# Mutating a nanobody against thiamine diphosphokinase

The target, thiamine diphosphokinase from the Terrabacteria group: MIIKIVCNGEDSFSKLYSHDDNEFIIGVDGGCKVLIDNNVDIDLAMGDFDSFPLEEARKYTKHILVLRKDKDKSDLDMVLDQVHTLYDVTKIIIYNATGGRLDHYHGIINALCKEEKYPIEVVNATNYITTFYGEKEFVNDGYKYFSFFALEDNTIITIVDFKYQIQSHTLNRFDNLCLSNELENKGVVRTNKKIIMYKSK

The starting nanobody, numbered sequentially along its chain: QVQLVESGGGLVQAGGSLRLSCAASGSTRSFIYYGWYRQAPGKERELVAAILTGFGLTYYADSVKGRFTISRDNAKNTVYLQMNSLKPEDTAVYYCAAGRRAYRPNYWGQGTQVTVSS

Structure prediction before any mutation:
Amino acid sequence: MIIKIVCNGEDSFSKLYSHDDNEFIIGVDGGCKVLIDNNVDIDLAMGDFDSFPLEEARKYTKHILVLRKDKDKSDLDMVLDQVHTLYDVTKIIIYNATGGRLDHYHGIINALCKEEKYPIEVVNATNYITTFYGEKEFVNDGYKYFSFFALEDNTIITIVDFKYQIQSHTLNRFDNLCLSNELENKGVVRTNKKIIMYKSK
Amino acid sequence: QVQLVESGGGLVQAGGSLRLSCAASGSTRSFIYYGWYRQAPGKERELVAAILTGFGLTYYADSVKGRFTISRDNAKNTVYLQMNSLKPEDTAVYYCAAGRRAYRPNYWGQGTQVTVSS
């Protein structure tokens, strides 16, 4: 099952969304309006509903979870905690979560990097962000730049058939060596530990 | 091959109680949504109560709030509708529905008749 979470940040949802038969759609606060405006059904509405009225959400979905009064967690953290209770989640896609405050962006990256049960994808008009471990094949899919960062020291990375190639290189946290690679056709990246990966336009 | 089998319907006097059961069998592991629907003669099928499994979220139609309770037994893979303080207007065929999408259950039971006499 693919969980699709729609937030109320900078809107690129209509350009990025495609239907999946196995999807489950969560609207977060004003992300509910984005879904309504795009004629996408809402399976579950979540949030504090301060900026998007609860009565408005009730017109479009019968399933509402009010997230209130957790000083230690963001709204997205609480949504991700709720998703942890589900069976057979294969991935999460998060739309419209970026484009605002950069401290919120840092929190999103923390959530993406700490997740171990399934991959989390964060998408906007110009970026695709995820983590992976092991071997991943890449194709020229309309992104110009491919960036890889170690999440812990002593990460071994191999990059084949990209513009800049590396064989069994030790990549440490905060190393920018693998920033802004490029791909002509197909390539492979292999790691011994989980890394964060960006595709950028 | 998912099957939903309702049971527990029947005739009851107004103010009485019934408990409906929906036994789910087959490949039901991915189901998030279970709902009870009802259809009275000459009326459209309406959602009465629903549960999103794993979230612990329940929904009730205004006409049944405080009288009906939906619950699930995970070990038995069974969803229940406890119906208390029954009224003649609760008379309908009650259907169990389930799936992955909250608005579009993929599977339906055959229904069980509930008749509330005055």

All structures and binding effects here are computed, and only experiments could confirm them.

## Trial 1: p.Ala102Ser and p.Tyr103Thr

In the binder's CDR3, Ala102 rests on target Asp43 and hydrogen-bonds to it through the backbone, while Tyr103 grazes Ile42, Thr61 and Lys62. What do two small hydroxyl side chains do here?

Prediction: Predicted affinity rises sharply, and this variant becomes the parent sequence. Both new residues add hydrogen bonds to target Asp43, and Thr103 also lies against Asp41. Short hydrogen-bond donors probably suit this acidic loop, outweighing the lost salt bridge from binder Arg104 to Asp41.

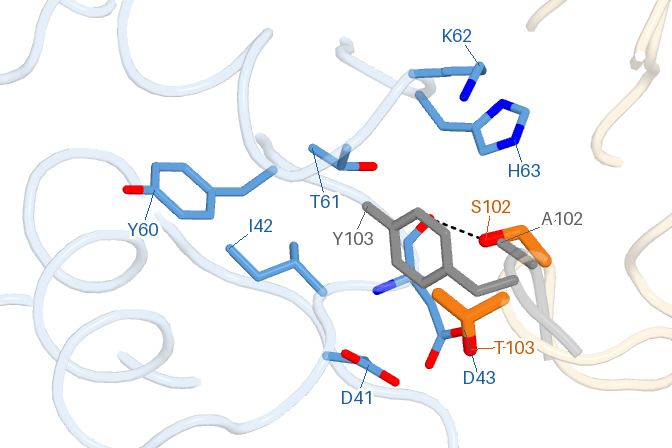
Mutations p.Ala102Ser and p.Tyr103Thr near target Asp41, Asp43 and His63, with old side chains gray, new ones orange and target residues blue. Each close-up shows one of several predicted models, with close polar atoms joined by dashes; the text goes by what most predictions agree on, which may be fewer bonds.

## Trial 2: p.Ile32Met and p.Leu57Ser

Binder Ile32, in CDR1, touches target Met1, Phe24 and Leu86; Leu57, in CDR2, touches His63 and Ile64. How do methionine and serine compare?

Prediction: The pair is predicted to impair binding greatly. Met32 keeps the same partners, but Ser57 only brushes the target, and binder Gly54 loses its backbone hydrogen bond to target Thr85. CDR2 may sit less snugly in this combination.

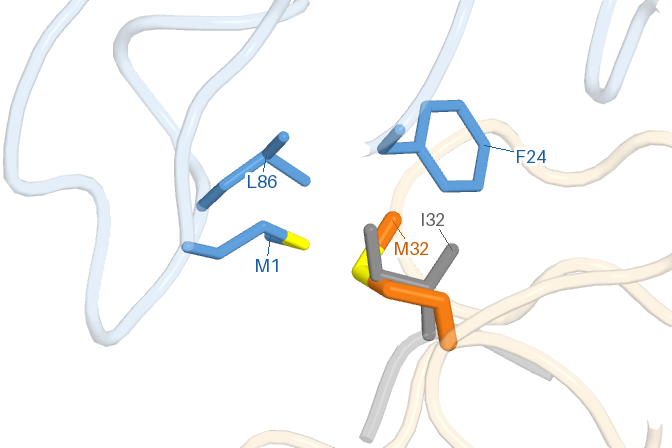
Mutation p.Ile32Met beside target Met1, Phe24 and Leu86.

## Trial 3: p.Ile32Val, p.Leu57Ile and p.Thr103Tyr

Binder Ile32 and Leu57 pack against the target as before, and Thr103 hydrogen-bonds to target Asp43. What follows from two aliphatic swaps and a return to tyrosine?

Prediction: A large predicted loss. Val32 no longer reaches target Leu86, Ile57 shifts onto Leu44 and Leu65, and Tyr103 trades the aspartates for hydrogen bonds with Thr61 and Lys62. Leaving the acidic loop may be part of the cost.

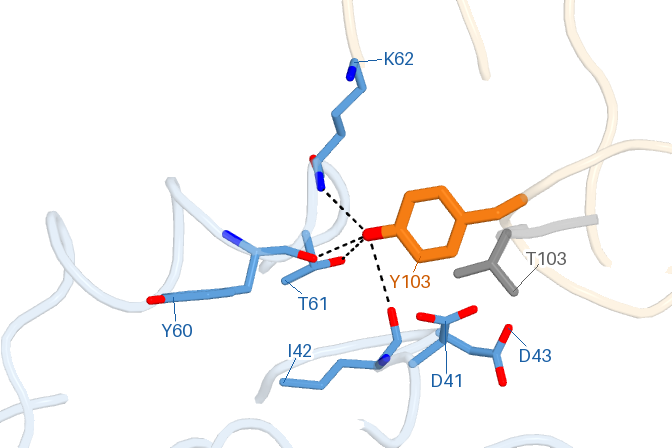
Mutation p.Thr103Tyr near target Asp41, Asp43, Thr61 and Lys62.

## Trial 4: p.Leu57Phe and p.Arg101Lys

Binder Leu57 lies on target His63 and Ile64, and CDR3's Arg101 forms salt bridges with Glu23 and Asp43. What happens with a ring at 57 and a different cation at 101?

Prediction: Predicted affinity falls steeply. Phe57 adds contact with target Leu65, but Lys101 keeps only the Asp43 salt bridge, and binder Thr103 loses its hydrogen bond. Arginine's broad guanidinium group may organize this acidic patch better than a single amine.

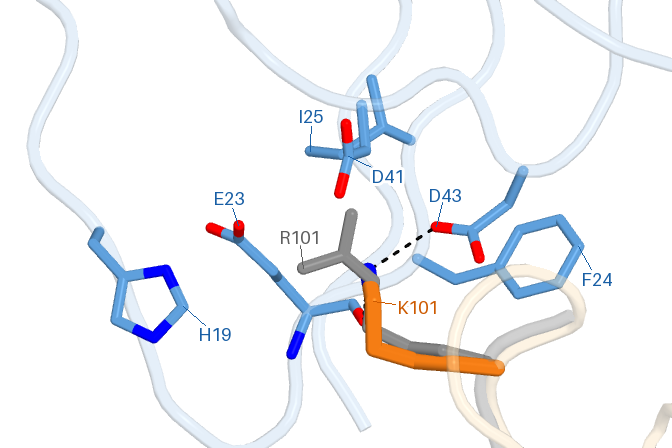
Mutation p.Arg101Lys near target Glu23 and Asp43.

## Trial 5: p.Ser30His, p.Phe55Glu and p.Leu57Tyr

Binder Ser30 touches target Asp88, and Leu57 touches His63 and Ile64. Phe55, in CDR2, nestles among Phe24, Leu44, Met46, Gln82 and Leu86. How does changing all three play out?

Prediction: The variant is far less likely to bind, by the model, and has no reliable docked position. Placing a charge in a mostly hydrophobic pocket is the likeliest cause, though it is not tested alone.

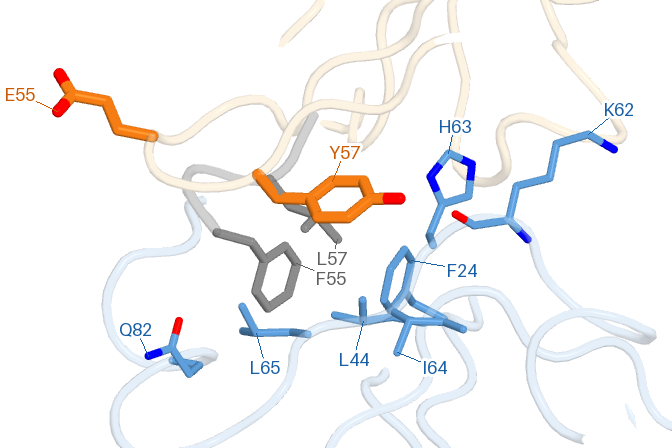
Mutations p.Phe55Glu and p.Leu57Tyr, overlaid on the parent's pose, near target Phe24, Leu44, His63 and Gln82.

## Trial 6: p.Ile32Met, p.Tyr33Glu and p.Thr53Val

Binder Ile32 sits on target Met1, Phe24 and Leu86, its neighbor Tyr33 leans on His63, and CDR2's Thr53 skims Leu86. What comes of an acid at 33 alongside two nonpolar replacements?

Prediction: Predicted affinity is higher, and all three mutations enter the parent sequence. Glu33 forms a salt bridge with target Lys62 and a hydrogen bond with His63, while Met32 and Val53 keep their predecessors' contacts. The new charge pair plausibly drives the gain. Binder Leu57 now rests on target Leu65 instead.

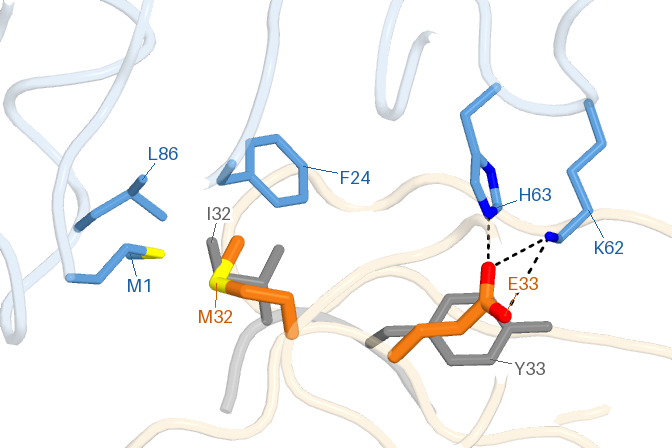
Mutations p.Ile32Met and p.Tyr33Glu near target Met1, Phe24, Lys62, His63 and Leu86.

## Trial 7: p.Glu33Arg, p.Val53Thr and p.Leu57Val

Binder Glu33 pairs with target Lys62, Val53 grazes Leu86, and Leu57 touches Leu65. What does a charge reversal do, together with two modest swaps?

Prediction: These mutations are predicted to impair binding severely. Thr53 still grazes target Leu86 and Val57 adds Leu44 and His63. Arg33 hydrogen-bonds to His63 but cannot pair with Lys62, and probably repels it.

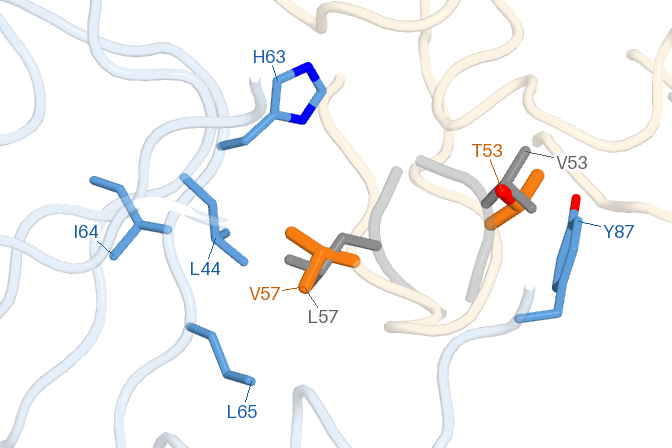
Mutations p.Leu57Val and p.Val53Thr near target Leu44, His63, Leu65 and Tyr87.

## Trial 8: p.Met32Leu, p.Phe55Ile and p.Arg101Tyr

Binder Met32 covers target Met1, Phe24 and Leu86, Phe55 occupies the pocket by Leu44, and Arg101 bridges Glu23 and Asp43. How do two branched side chains and a tyrosine fare?

Prediction: A large predicted loss, with no trustworthy model of the complex. Tyrosine cannot form salt bridges and isoleucine offers less surface than phenylalanine, so two anchors may be weakened at once.

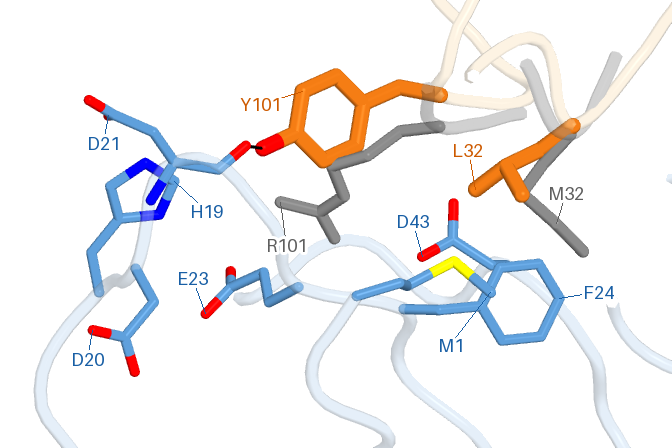
Mutations p.Arg101Tyr and p.Met32Leu near target Met1, Glu23, Phe24 and Asp43.

## Trial 9: p.Phe55Gly, p.Leu57Thr and p.Arg101Tyr

Binder Phe55 and Leu57 lie against the target's hydrophobic pocket and nearby Leu65, and Arg101 against its acidic patch. What if CDR2 is trimmed while 101 turns aromatic?

Prediction: Binding is much less likely, by the model, and again no placement is dependable. Glycine would leave the pocket empty while tyrosine removes the positive charge; their separate costs are unknown.

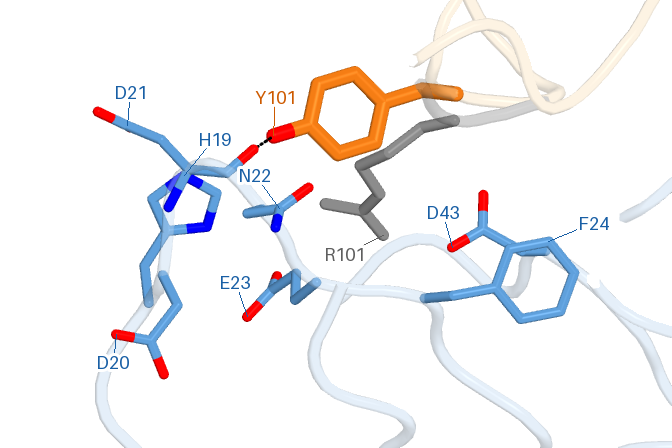
Mutation p.Arg101Tyr near target Glu23, Phe24 and Asp43.

## Trial 10: p.Ser30Asp and p.Leu57Tyr

Binder Ser30, in CDR1, now only brushes target Asp88, and Leu57 rests on Leu65. What is the effect of an acid and a phenol?

Prediction: Predicted affinity is much lower. Tyr57 adds packing on target Leu44 and a hydrogen bond to Gln82, while Asp30 makes no lasting contact. The contacts do not explain the drop, though repulsion between Asp30 and target Asp88 is possible.

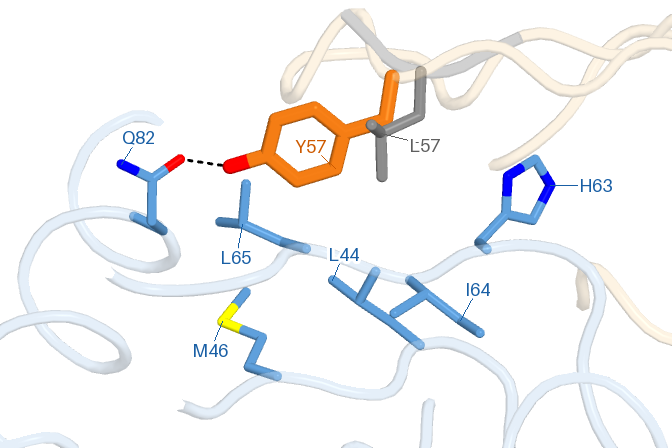
Mutation p.Leu57Tyr near target Leu44, Leu65 and Gln82.

## Trial 11: p.Ser30His and p.Arg101Gly

Binder Ser30 skims target Asp88, while Arg101 bridges Glu23 and Asp43 and hydrogen-bonds to the Asp41 backbone. What happens when one grows and the other loses its side chain?

Prediction: Predicted affinity falls a long way. His30 remains peripheral, Gly101 makes no salt bridges, and binder Ser102 loses hydrogen bonds and packing with target Asp43. Arg101 therefore seems to support its neighbor's contacts as well as its own.

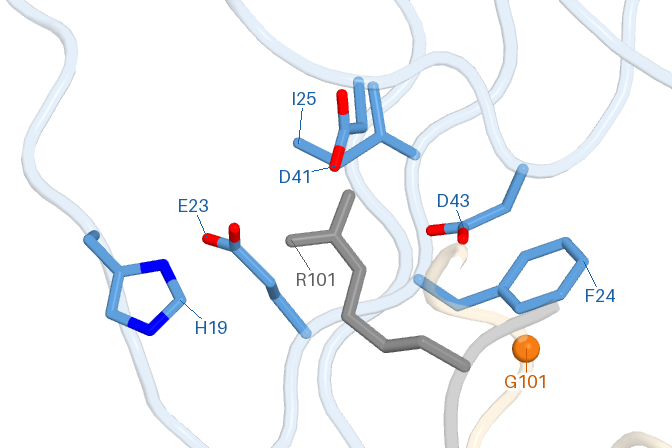
Mutation p.Arg101Gly near target Glu23, Phe24, Asp41 and Asp43.

## Trial 12: p.Ser30His and p.Tyr59Glu

Binder Ser30 lies at the edge by target Asp88, and CDR2's Tyr59 packs against Lys62. What do a histidine at 30 and a second acid near that lysine bring?

Prediction: A large predicted loss. His30 only grazes target Asp88, and Glu59 touches Lys62 without forming a salt bridge, although binder Arg104 regains one with Asp41. Tyrosine may cover the lysine's hydrocarbon stem better, but His30 could also be responsible.

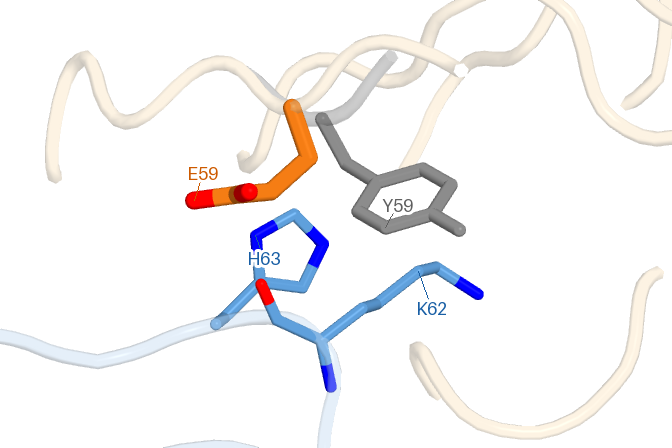
Mutation p.Tyr59Glu beside target Lys62 and His63.

## Trial 13: p.Phe55Trp, p.Arg101Lys and p.Thr103Ser

Binder Phe55 sits in the hydrophobic pocket, Arg101 bridges target Glu23 and Asp43, and Thr103 touches Asp41 and Asp43. How do three conservative mutations add up?

Prediction: Predicted affinity is lower, though less drastically than in the preceding trial. Trp55 adds target Phe24 and a hydrogen bond to Gln82. Lys101 keeps both salt bridges but loses the Asp41 backbone bond, and Ser103 hydrogen-bonds to Asp41 but leaves Asp43. The pocket appears to accommodate a larger ring, so the cost may lie in CDR3.

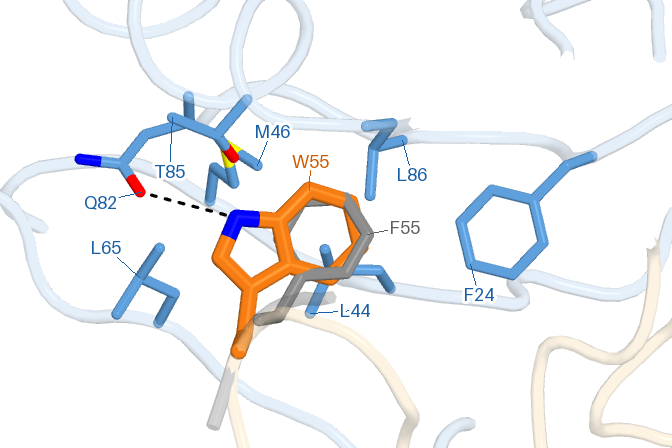
Mutation p.Phe55Trp among target Phe24, Leu44, Met46, Gln82 and Leu86.

## Trial 14: p.Phe31Ile, p.Leu57Ser and p.Pro105Val

Binder Phe31 in CDR1 and Pro105 in CDR3 have no persistent target contact, and Leu57 touches target Leu65. What results from changing both outlying residues and placing serine at 57?

Prediction: The trio is predicted to improve binding and joins the parent sequence. Ile31 and Val105 stay off the target. Ser57 hydrogen-bonds to target His63, and binder Phe55 gains contacts including Ile26, Leu65 and Val83. A smaller neighbor may let the ring settle deeper. Yet Ser57 was part of the predicted loss in trial 2, so any benefit seems to depend on the surrounding sequence.

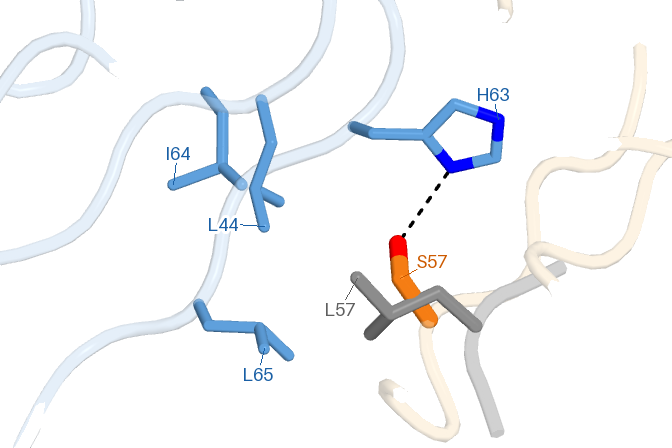
Mutation p.Leu57Ser near target Leu44, His63, Ile64 and Leu65.

## Trial 15: p.Gly54Asp, p.Phe55Leu and p.Thr103Trp

Binder Gly54 hydrogen-bonds through its backbone to target Thr85, Phe55 fills the pocket, and Thr103 lies on Asp41 and Asp43. What do an acid, a smaller hydrophobe and a bulky ring do?

Prediction: Predicted affinity falls sharply. Asp54 touches target Tyr87 and gives up the Thr85 bond, while Leu55 loses Ile26, Leu44, Leu65 and Val83. Trp103 spreads onto Ile42 and Tyr60, which apparently cannot offset a half-filled pocket.

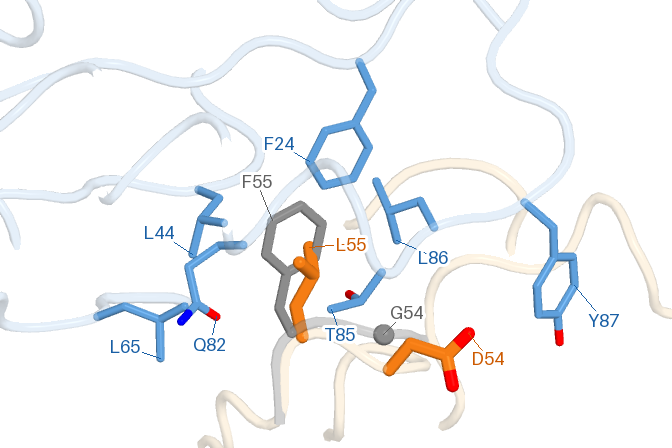
Mutations p.Phe55Leu and p.Gly54Asp near target Phe24, Leu44, Thr85 and Tyr87.

## The resulting design and what the target favors

The best design comes from trial 14 and retains the mutations of trials 1 and 6. Its interface is confidently modelled, and its predicted affinity is far above the starting nanobody's.

Its sequence: QVQLVESGGGLVQAGGSLRLSCAASGSTRSIMEYGWYRQAPGKERELVAAILVGFGSTYYADSVKGRFTISRDNAKNTVYLQMNSLKPEDTAVYYCAAGRRSTRVNYWGQGTQVTVSS

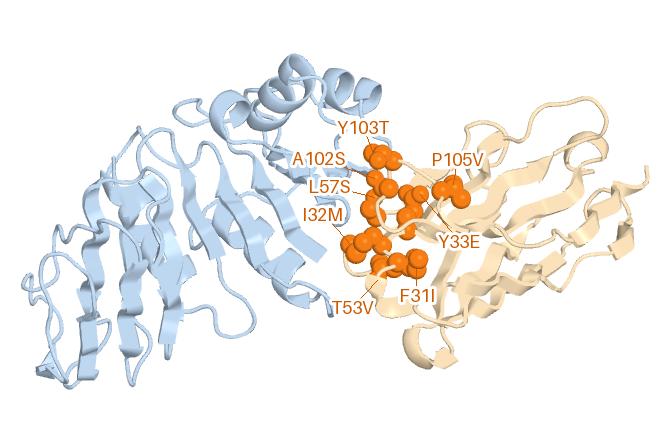
The final complex, with the target pale blue, the binder pale orange and side chains that differ from the start as orange spheres.

Because mutations come in groups, individual roles remain inferences. The predictions favor an aromatic ring at binder position 55, filling the pocket around target Phe24, Ile26, Leu44, Leu65 and Leu86. Hydrophobic Met32 and Leu52 pack nearby, Gly54 bonds to target Thr85, and a small Ser57 can hydrogen-bond to His63.

Against target Glu23, Asp41 and Asp43, they favor arginine at binder position 101, followed by small hydroxyl residues at 102 and 103. Around target Lys62, they favor glutamate at 33 and tyrosine at 59.

The changes to avoid are those that accompany predicted losses: shrinking or charging binder position 55, replacing Arg101 even with lysine, placing a cation at 33, adding rings at 57 or 103, and putting histidine or aspartate at 30.